The target is ubiquitin from Sulfolobaceae.

Target sequence: MPKVILKGPLISQFNFREIYVNDRELLRVLVKIDSKKHLILNESNQLKSGILILINGKDWRLYRNQLLNDNDIIEIIPINHGG

Starting minibinder: GPAVNIPLDYRAADGSRLVVLLFEDGDAYLIIRPPGSDSAADAIVEKLTRAEAERLVREHASPADRARYDAWLRRQ

Backbone model:
């Protein structure tokens, strides 16, 4: 299963840092994690402004036409924070 | 705070703005914002080693931003 790693305030907002998600499509993985909290996805299931995603250390857009593998590591990175 | 973002005081060859983002767990990233775009959706992210992030901040951040970085380190 792909592994998802949350960064920054997402950790406390979701109350976990890492999770394995049983899905092969990035959007479905994000829908499962966000669980309608709208911290990662907006009401239209599009990625919110200020959220960046890495797959295996590289921007997710390099992989948008590919299914996720069991060894994939997804990092969800908020860049719009106070501080 | 759990993270700090440090703009670098130079541009990439294509004019992109560069920001180093560091989290308290030691993970670091380079945020690349293309010229003429204010949207985070256009930003590109690359993972950095902690050593690379430190070097970029020390060599390329403004004095004020290096001071912010030092203050953040002391609070870790």
């Amino acid at each position: 299963m792909p592994k998802v790693i949350l960064k920054g305030p997402l950790i406390s907002q979701f109350n976990f840092r890492e999770i394995y998600v049983n899905d092969r499509e990035l959007l479905r993985v994000l829908v499962k994690i966000d669980s309608k909290k709208h911290l990662i996805l907006n009401e239209s299931n599009q990625l919110k402004s200020g959220i960046l995603i890495l797959i295996n250390g590289k921007d997710w857009r390099l992989y948008r036409n590919q299914l996720l593998n069991d060894n994939d590591i997804i990092e969800i990175i908020p860049i719009n924070h106070g501080g | 705070g759990p993270a700090v973002n440090i703009p670098l005081d130079y541009r990439a060859a294509d004019g992109s703005r560069l920001v180093v983002l560091l989290f308290e767990d030691g993970d670091a990233y380079l945020i690349i914002r293309p010229p003429g775009s204010d949207s985070a959706a256009d930003a590109i992210v690359e993972k950095l080693t902690r050593a690379e992030a430190e070097r970029l901040v020390r060599e390329h951040a403004s004095p004020a931003d290096r001071a912010r970085y030092d203050a953040w380190l002391r609070r870790q």

Every structure and binding outcome here comes from prediction, and nothing has been measured.

Q: What does R33Y do on the binder's third strand?

A: It brings a large predicted gain and becomes the best design so far. Arginine and tyrosine both only graze the target's I79, so local contacts don't explain it. Elsewhere, binder Y29 gains a hydrogen bond to target K7 and binder V45 pairs backbones with target D59, while binder A41 loses its backbone bond to target R61. The effect may be indirect.

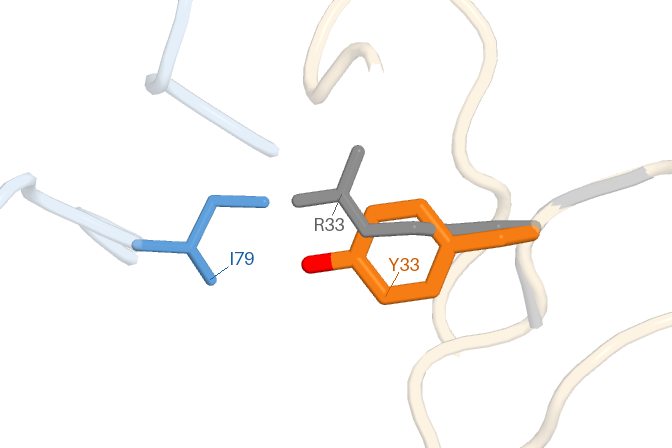
R33Y, with the old side chain in gray, the new one in orange and the target's I79 in blue. Only one of the repeated predictions is pictured each time, with dashes for its possible hydrogen bonds; a bond that most other predictions lack is treated as absent in the text.

Q: How does Y29V, on the same strand, fare?

A: It is predicted to bind much more weakly. The tyrosine lies against target K7, L54, E75 and I77 and hydrogen-bonds to K7 and E75. With valine, the calculation finds no reliable placement for the binder, plausibly because the short side chain offers neither that reach nor a hydroxyl.

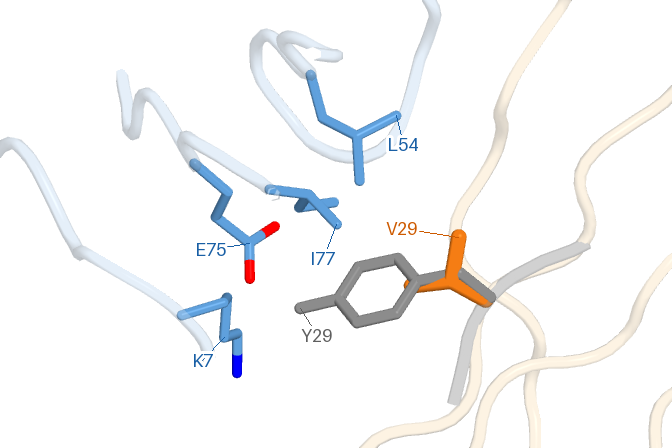
Y29V beside target K7, L54, E75 and I77.

Q: What about a polar side chain there, Y29Q?

A: This mutant is strongly disfavored, and its bound arrangement is also uncertain. Glutamine can form hydrogen bonds, but it probably cannot replace a broad ring resting on the target's L54 and I77. Y29 stays.

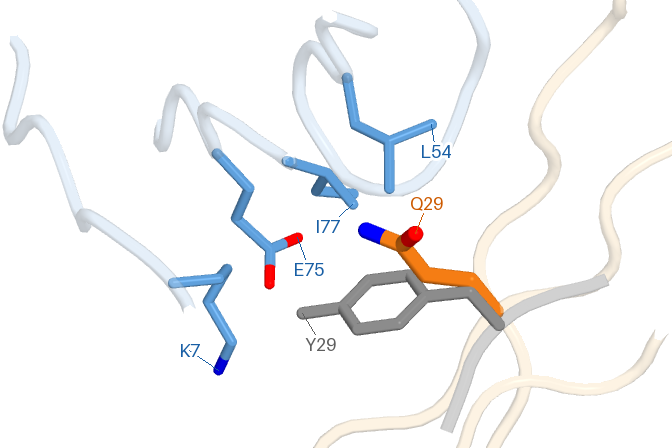
Y29Q laid onto the earlier design's pose, with target K7, L54, E75 and I77.

Q: What happens with A40P, in a binder loop?

A: Computed binding goes up, and the mutation is carried forward with R33Y. Alanine touches target I79, and proline keeps that contact while adding G50. Binder P2 also meets target P9, and binder V45 settles against target D59, so the benefit may come from a small adjustment across the interface.

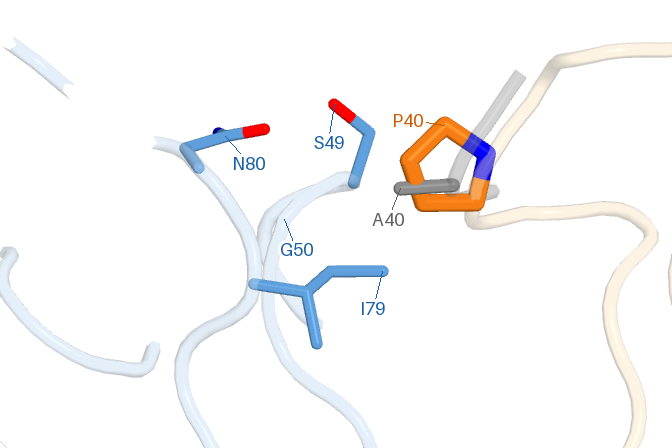
A40P near target S49, G50, I79 and N80.

Q: How does the fourth strand respond to V45Y?

A: The predicted effect is strongly negative. Valine sits against target L52, L54 and D59. Tyrosine preserves the backbone hydrogen bonds to D59 but loses L54. Binder P2, P40 and I44 also give up contacts, although binder L21 gains one with target I79. The ring may be too bulky where the chains run so close.

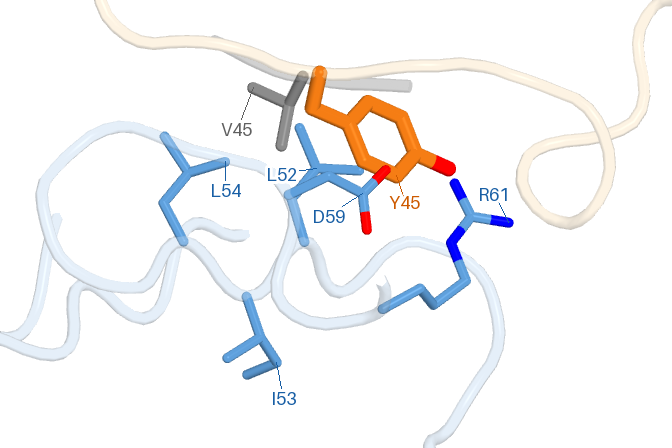
V45Y among target L52, I53, L54, D59 and R61.

Q: And V45G, at the same position?

A: It is predicted to bind more tightly, making R33Y+A40P+V45G the best design so far. Glycine gives up valine's packing and its backbone pairing with target D59, though its backbone still makes a hydrogen bond to that residue. Binder P2 and P40 also let go of target P9 and G50, respectively. These losses don't explain a gain, but perhaps the strand sits more comfortably without a side chain.

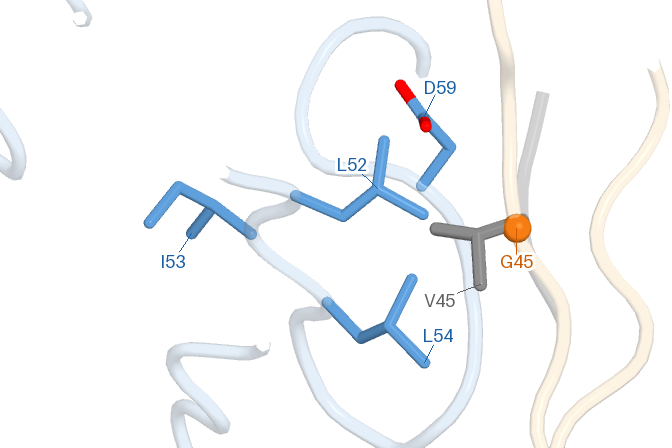
V45G with target L52, I53, L54 and D59.

Q: What follows from G45N?

A: A large predicted loss. Asparagine touches target L52, restores the backbone pairing with D59 and adds a side-chain hydrogen bond to it, while binder I44 slips off D59. The added bonds apparently fail to repay the cost of fitting a side chain here.

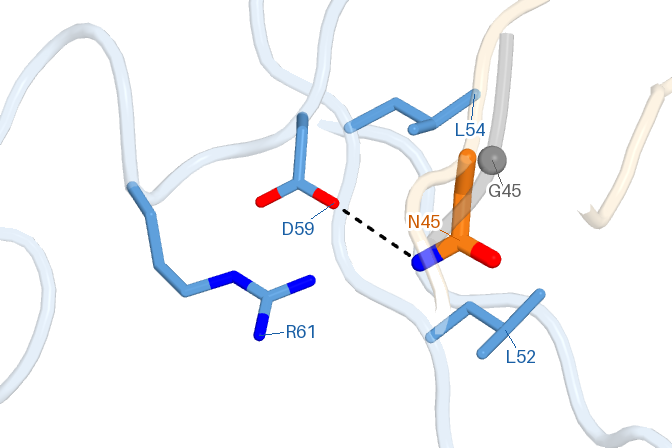
G45N with target L52, L54, D59 and R61.

Q: Back on the third strand, what does I31Y change?

A: Computed binding is about the same, so I31 stays. Isoleucine contacts target L52 and I79, whereas tyrosine keeps only I79. Binder A41 picks up packing and a backbone hydrogen bond with target S49, which may offset the loss.

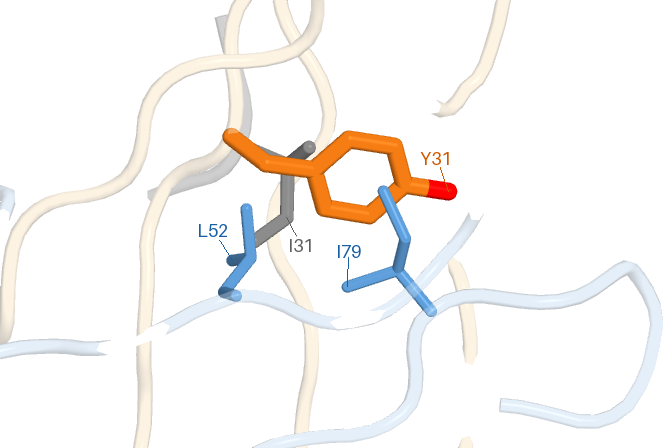
I31Y next to target L52 and I79.

Q: What does H60Y do in the binder's first helix?

A: The predicted effect is neutral, and the mutation is not kept. Neither side chain makes lasting contact with the target. A new contact between binder P40 and target N80 brings no evident benefit.

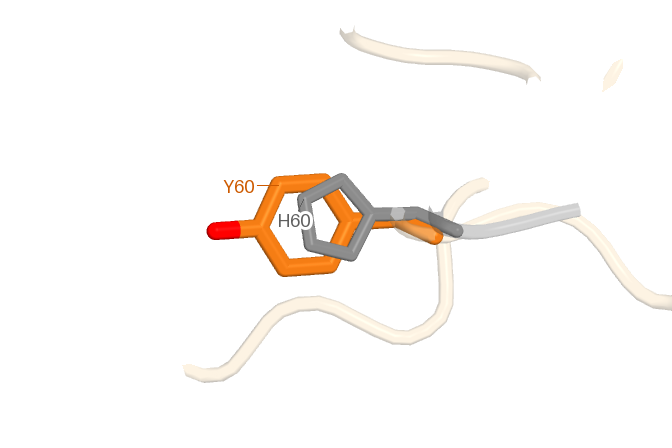
H60Y, with no target residue near enough to draw.

Q: How about V19N, on the second strand?

A: The calculation has no clear preference, so valine remains. Neither residue engages the target steadily. Binder N5 gains a hydrogen bond to the backbone of target I79, and binder A41 engages target S49, without shifting the outcome.

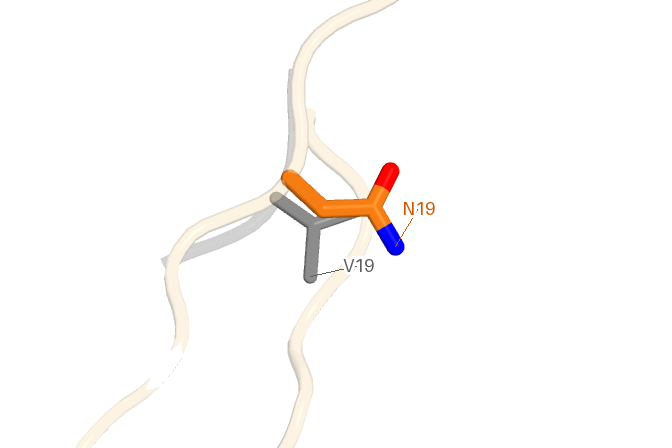
V19N, with no target residue within drawing range.

Q: What happens when the loop takes P40H?

A: Predicted binding holds level, and proline is retained. In the best design so far, P40 rests on target I79 and H81. Histidine keeps I79 and trades H81 for G50 and N80, suggesting that this stretch of target loops accepts different shapes.

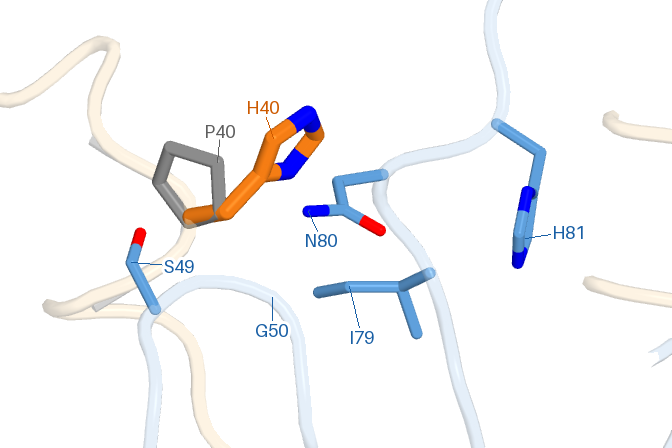
P40H among target S49, G50, I79, N80 and H81.

Q: What is the effect of L21P, on the second strand?

A: Computed binding goes down. Leucine only brushes target I77, P78 and I79, and proline has no consistent contact at all. Proline also lacks the backbone NH used in strand pairing, so disturbing the binder's own sheet may matter more than losing those light contacts.

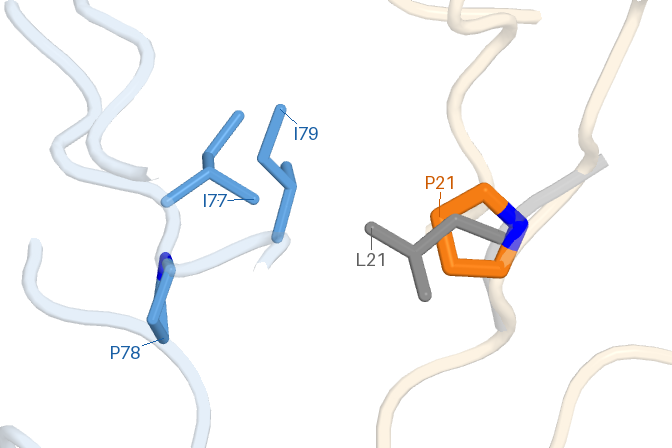
L21P opposite target I77, P78 and I79.

Q: How does G45I, a hydrophobic mutation on the fourth strand, fare?

A: It is strongly disfavored by the calculation. Where glycine offers only a backbone hydrogen bond, isoleucine packs against target L52, L54, D59 and I77 and pairs backbones with D59. The richer contacts don't account for the result, which again suggests a cost to making room for a side chain.

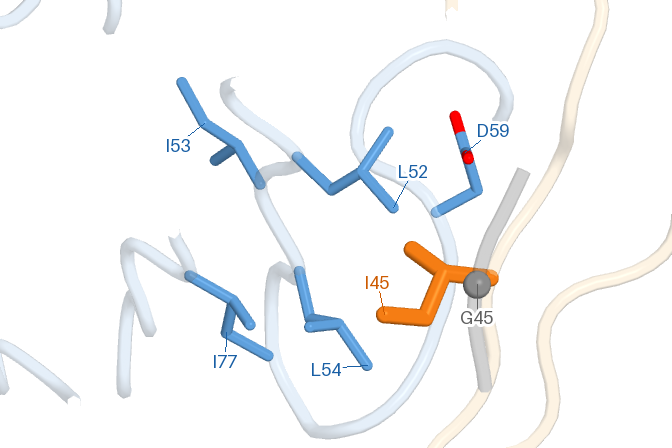
G45I with target L52, I53, L54, D59 and I77.

Q: What does a negative charge in the loop, P40D, do?

A: It leaves computed binding essentially unchanged and is not adopted. Aspartate keeps the contact with target I79 and drops H81. Since histidine and aspartate both match proline, its rigid ring seems unnecessary, and its earlier advantage over alanine has no clear explanation.

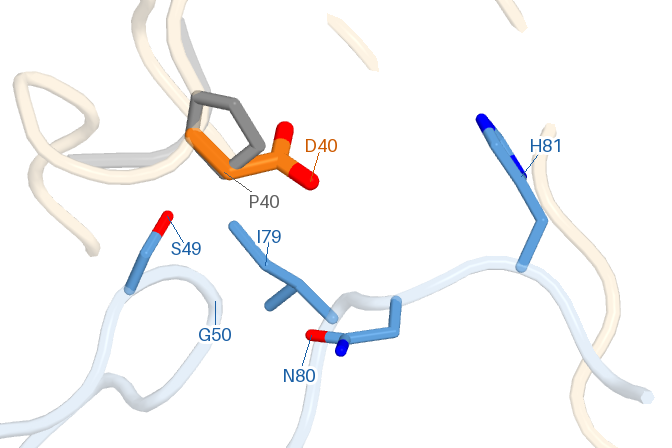
P40D among target S49, G50, I79, N80 and H81.

Q: And a positive charge on the third strand, Y29K?

A: This mutant is predicted to bind far more weakly. Lysine still reaches target L54 and I77 and forms a salt bridge with E75, but loses tyrosine's packing on K7. Meanwhile, binder K47 loses both its packing and its salt bridge with E75. The new lysine seems to displace an existing partner while sacrificing the ring.

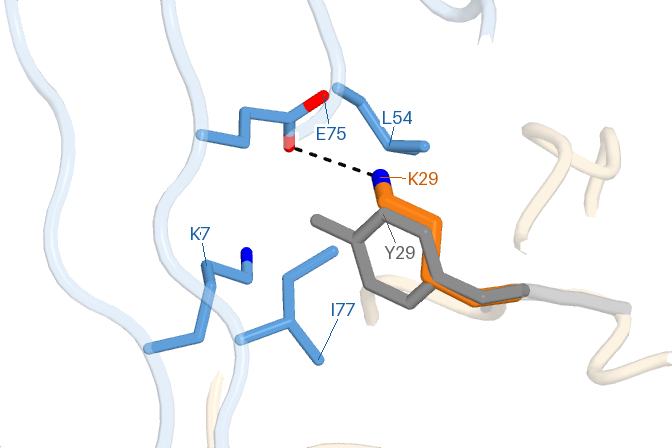
Y29K beside target K7, L54, E75 and I77.

Q: What comes of G45R, on the fourth strand?

A: Computed binding falls sharply. Arginine touches target L52 and makes a salt bridge with D59, but it sits near the like-charged target R61. Glycine's backbone hydrogen bond to D59 disappears, as does binder I44's contact there. Repulsion may add to the crowding suspected for the other side chains at this position.

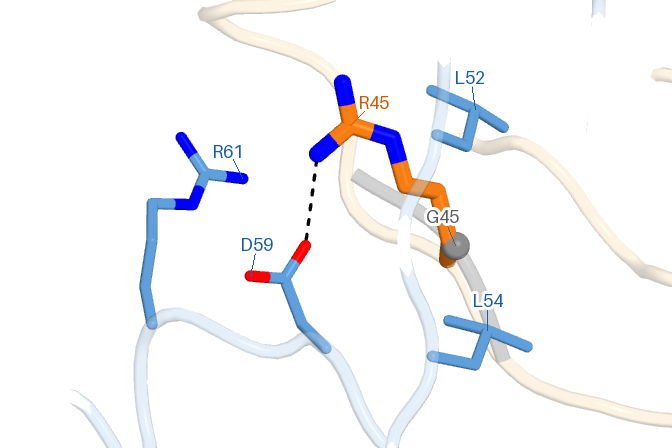
G45R with target L52, L54, D59 and R61.

Q: What does A43L do in the loop just before that strand?

A: The predicted effect is negative, so alanine stays. Both residues hydrogen-bond to target R61 through the backbone, and leucine adds no steady packing of its own. Binder P40 gains a contact with target S49, and binder A41 a backbone bond to R61, so the contacts leave the loss unexplained.

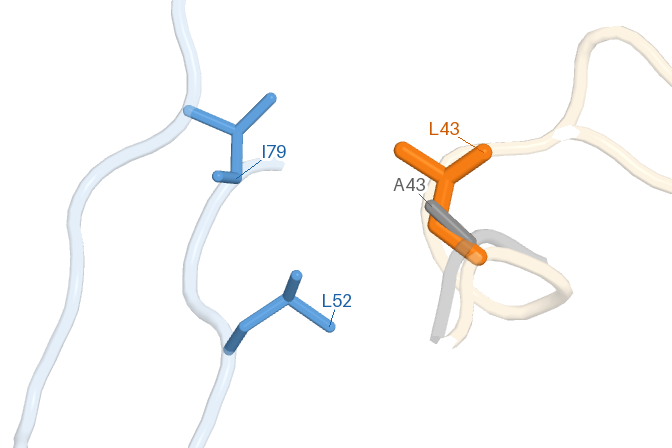
A43L near target L52 and I79.

The best design overall is R33Y+A40P+V45G. It is predicted to bind much more tightly than the starting design, and its interface is modelled with confidence.

Final sequence: GPAVNIPLDYRAADGSRLVVLLFEDGDAYLIIYPPGSDSPADAIGEKLTRAEAERLVREHASPADRARYDAWLRRQ

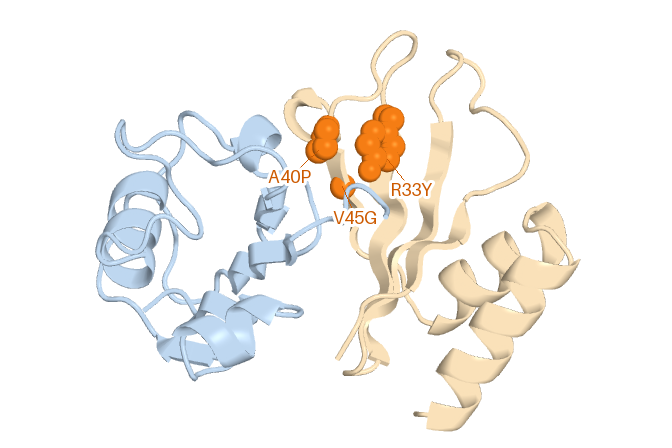
The final complex, with the target in pale blue, the binder in pale orange and the side chains changed by R33Y+A40P+V45G as orange spheres.

For this target, the predictions favor a binder sheet that covers the hydrophobic patch formed by target L52, L54, I77 and I79. Binder Y29 is central, combining ring packing with a hydrogen bond to target E75, and valine, glutamine and lysine all fall far short of it. Binder F23 and I31 supply nonpolar packing nearby, with tyrosine tolerated at 31. Around them, binder D25 forms salt bridges with target K7 and R17, binder D27 with K7, and binder K47 with E75, though neither these charged positions nor F23 are tested by mutation.

Along the target's G57, D59 and R61, the modelled hydrogen bonds come from the backbone of binder K47, G45 and A43. The calculation prefers glycine at 45 to every side chain tried, alanine to leucine at 43, and tyrosine to arginine at 33. Binder position 40 does about equally well with proline, histidine or aspartate, and positions 19 and 60 tolerate the mutations tried. The predictions argue against removing the tyrosine at 29, putting proline in the strand at 21, or filling position 45, even when the added side chain makes more contacts.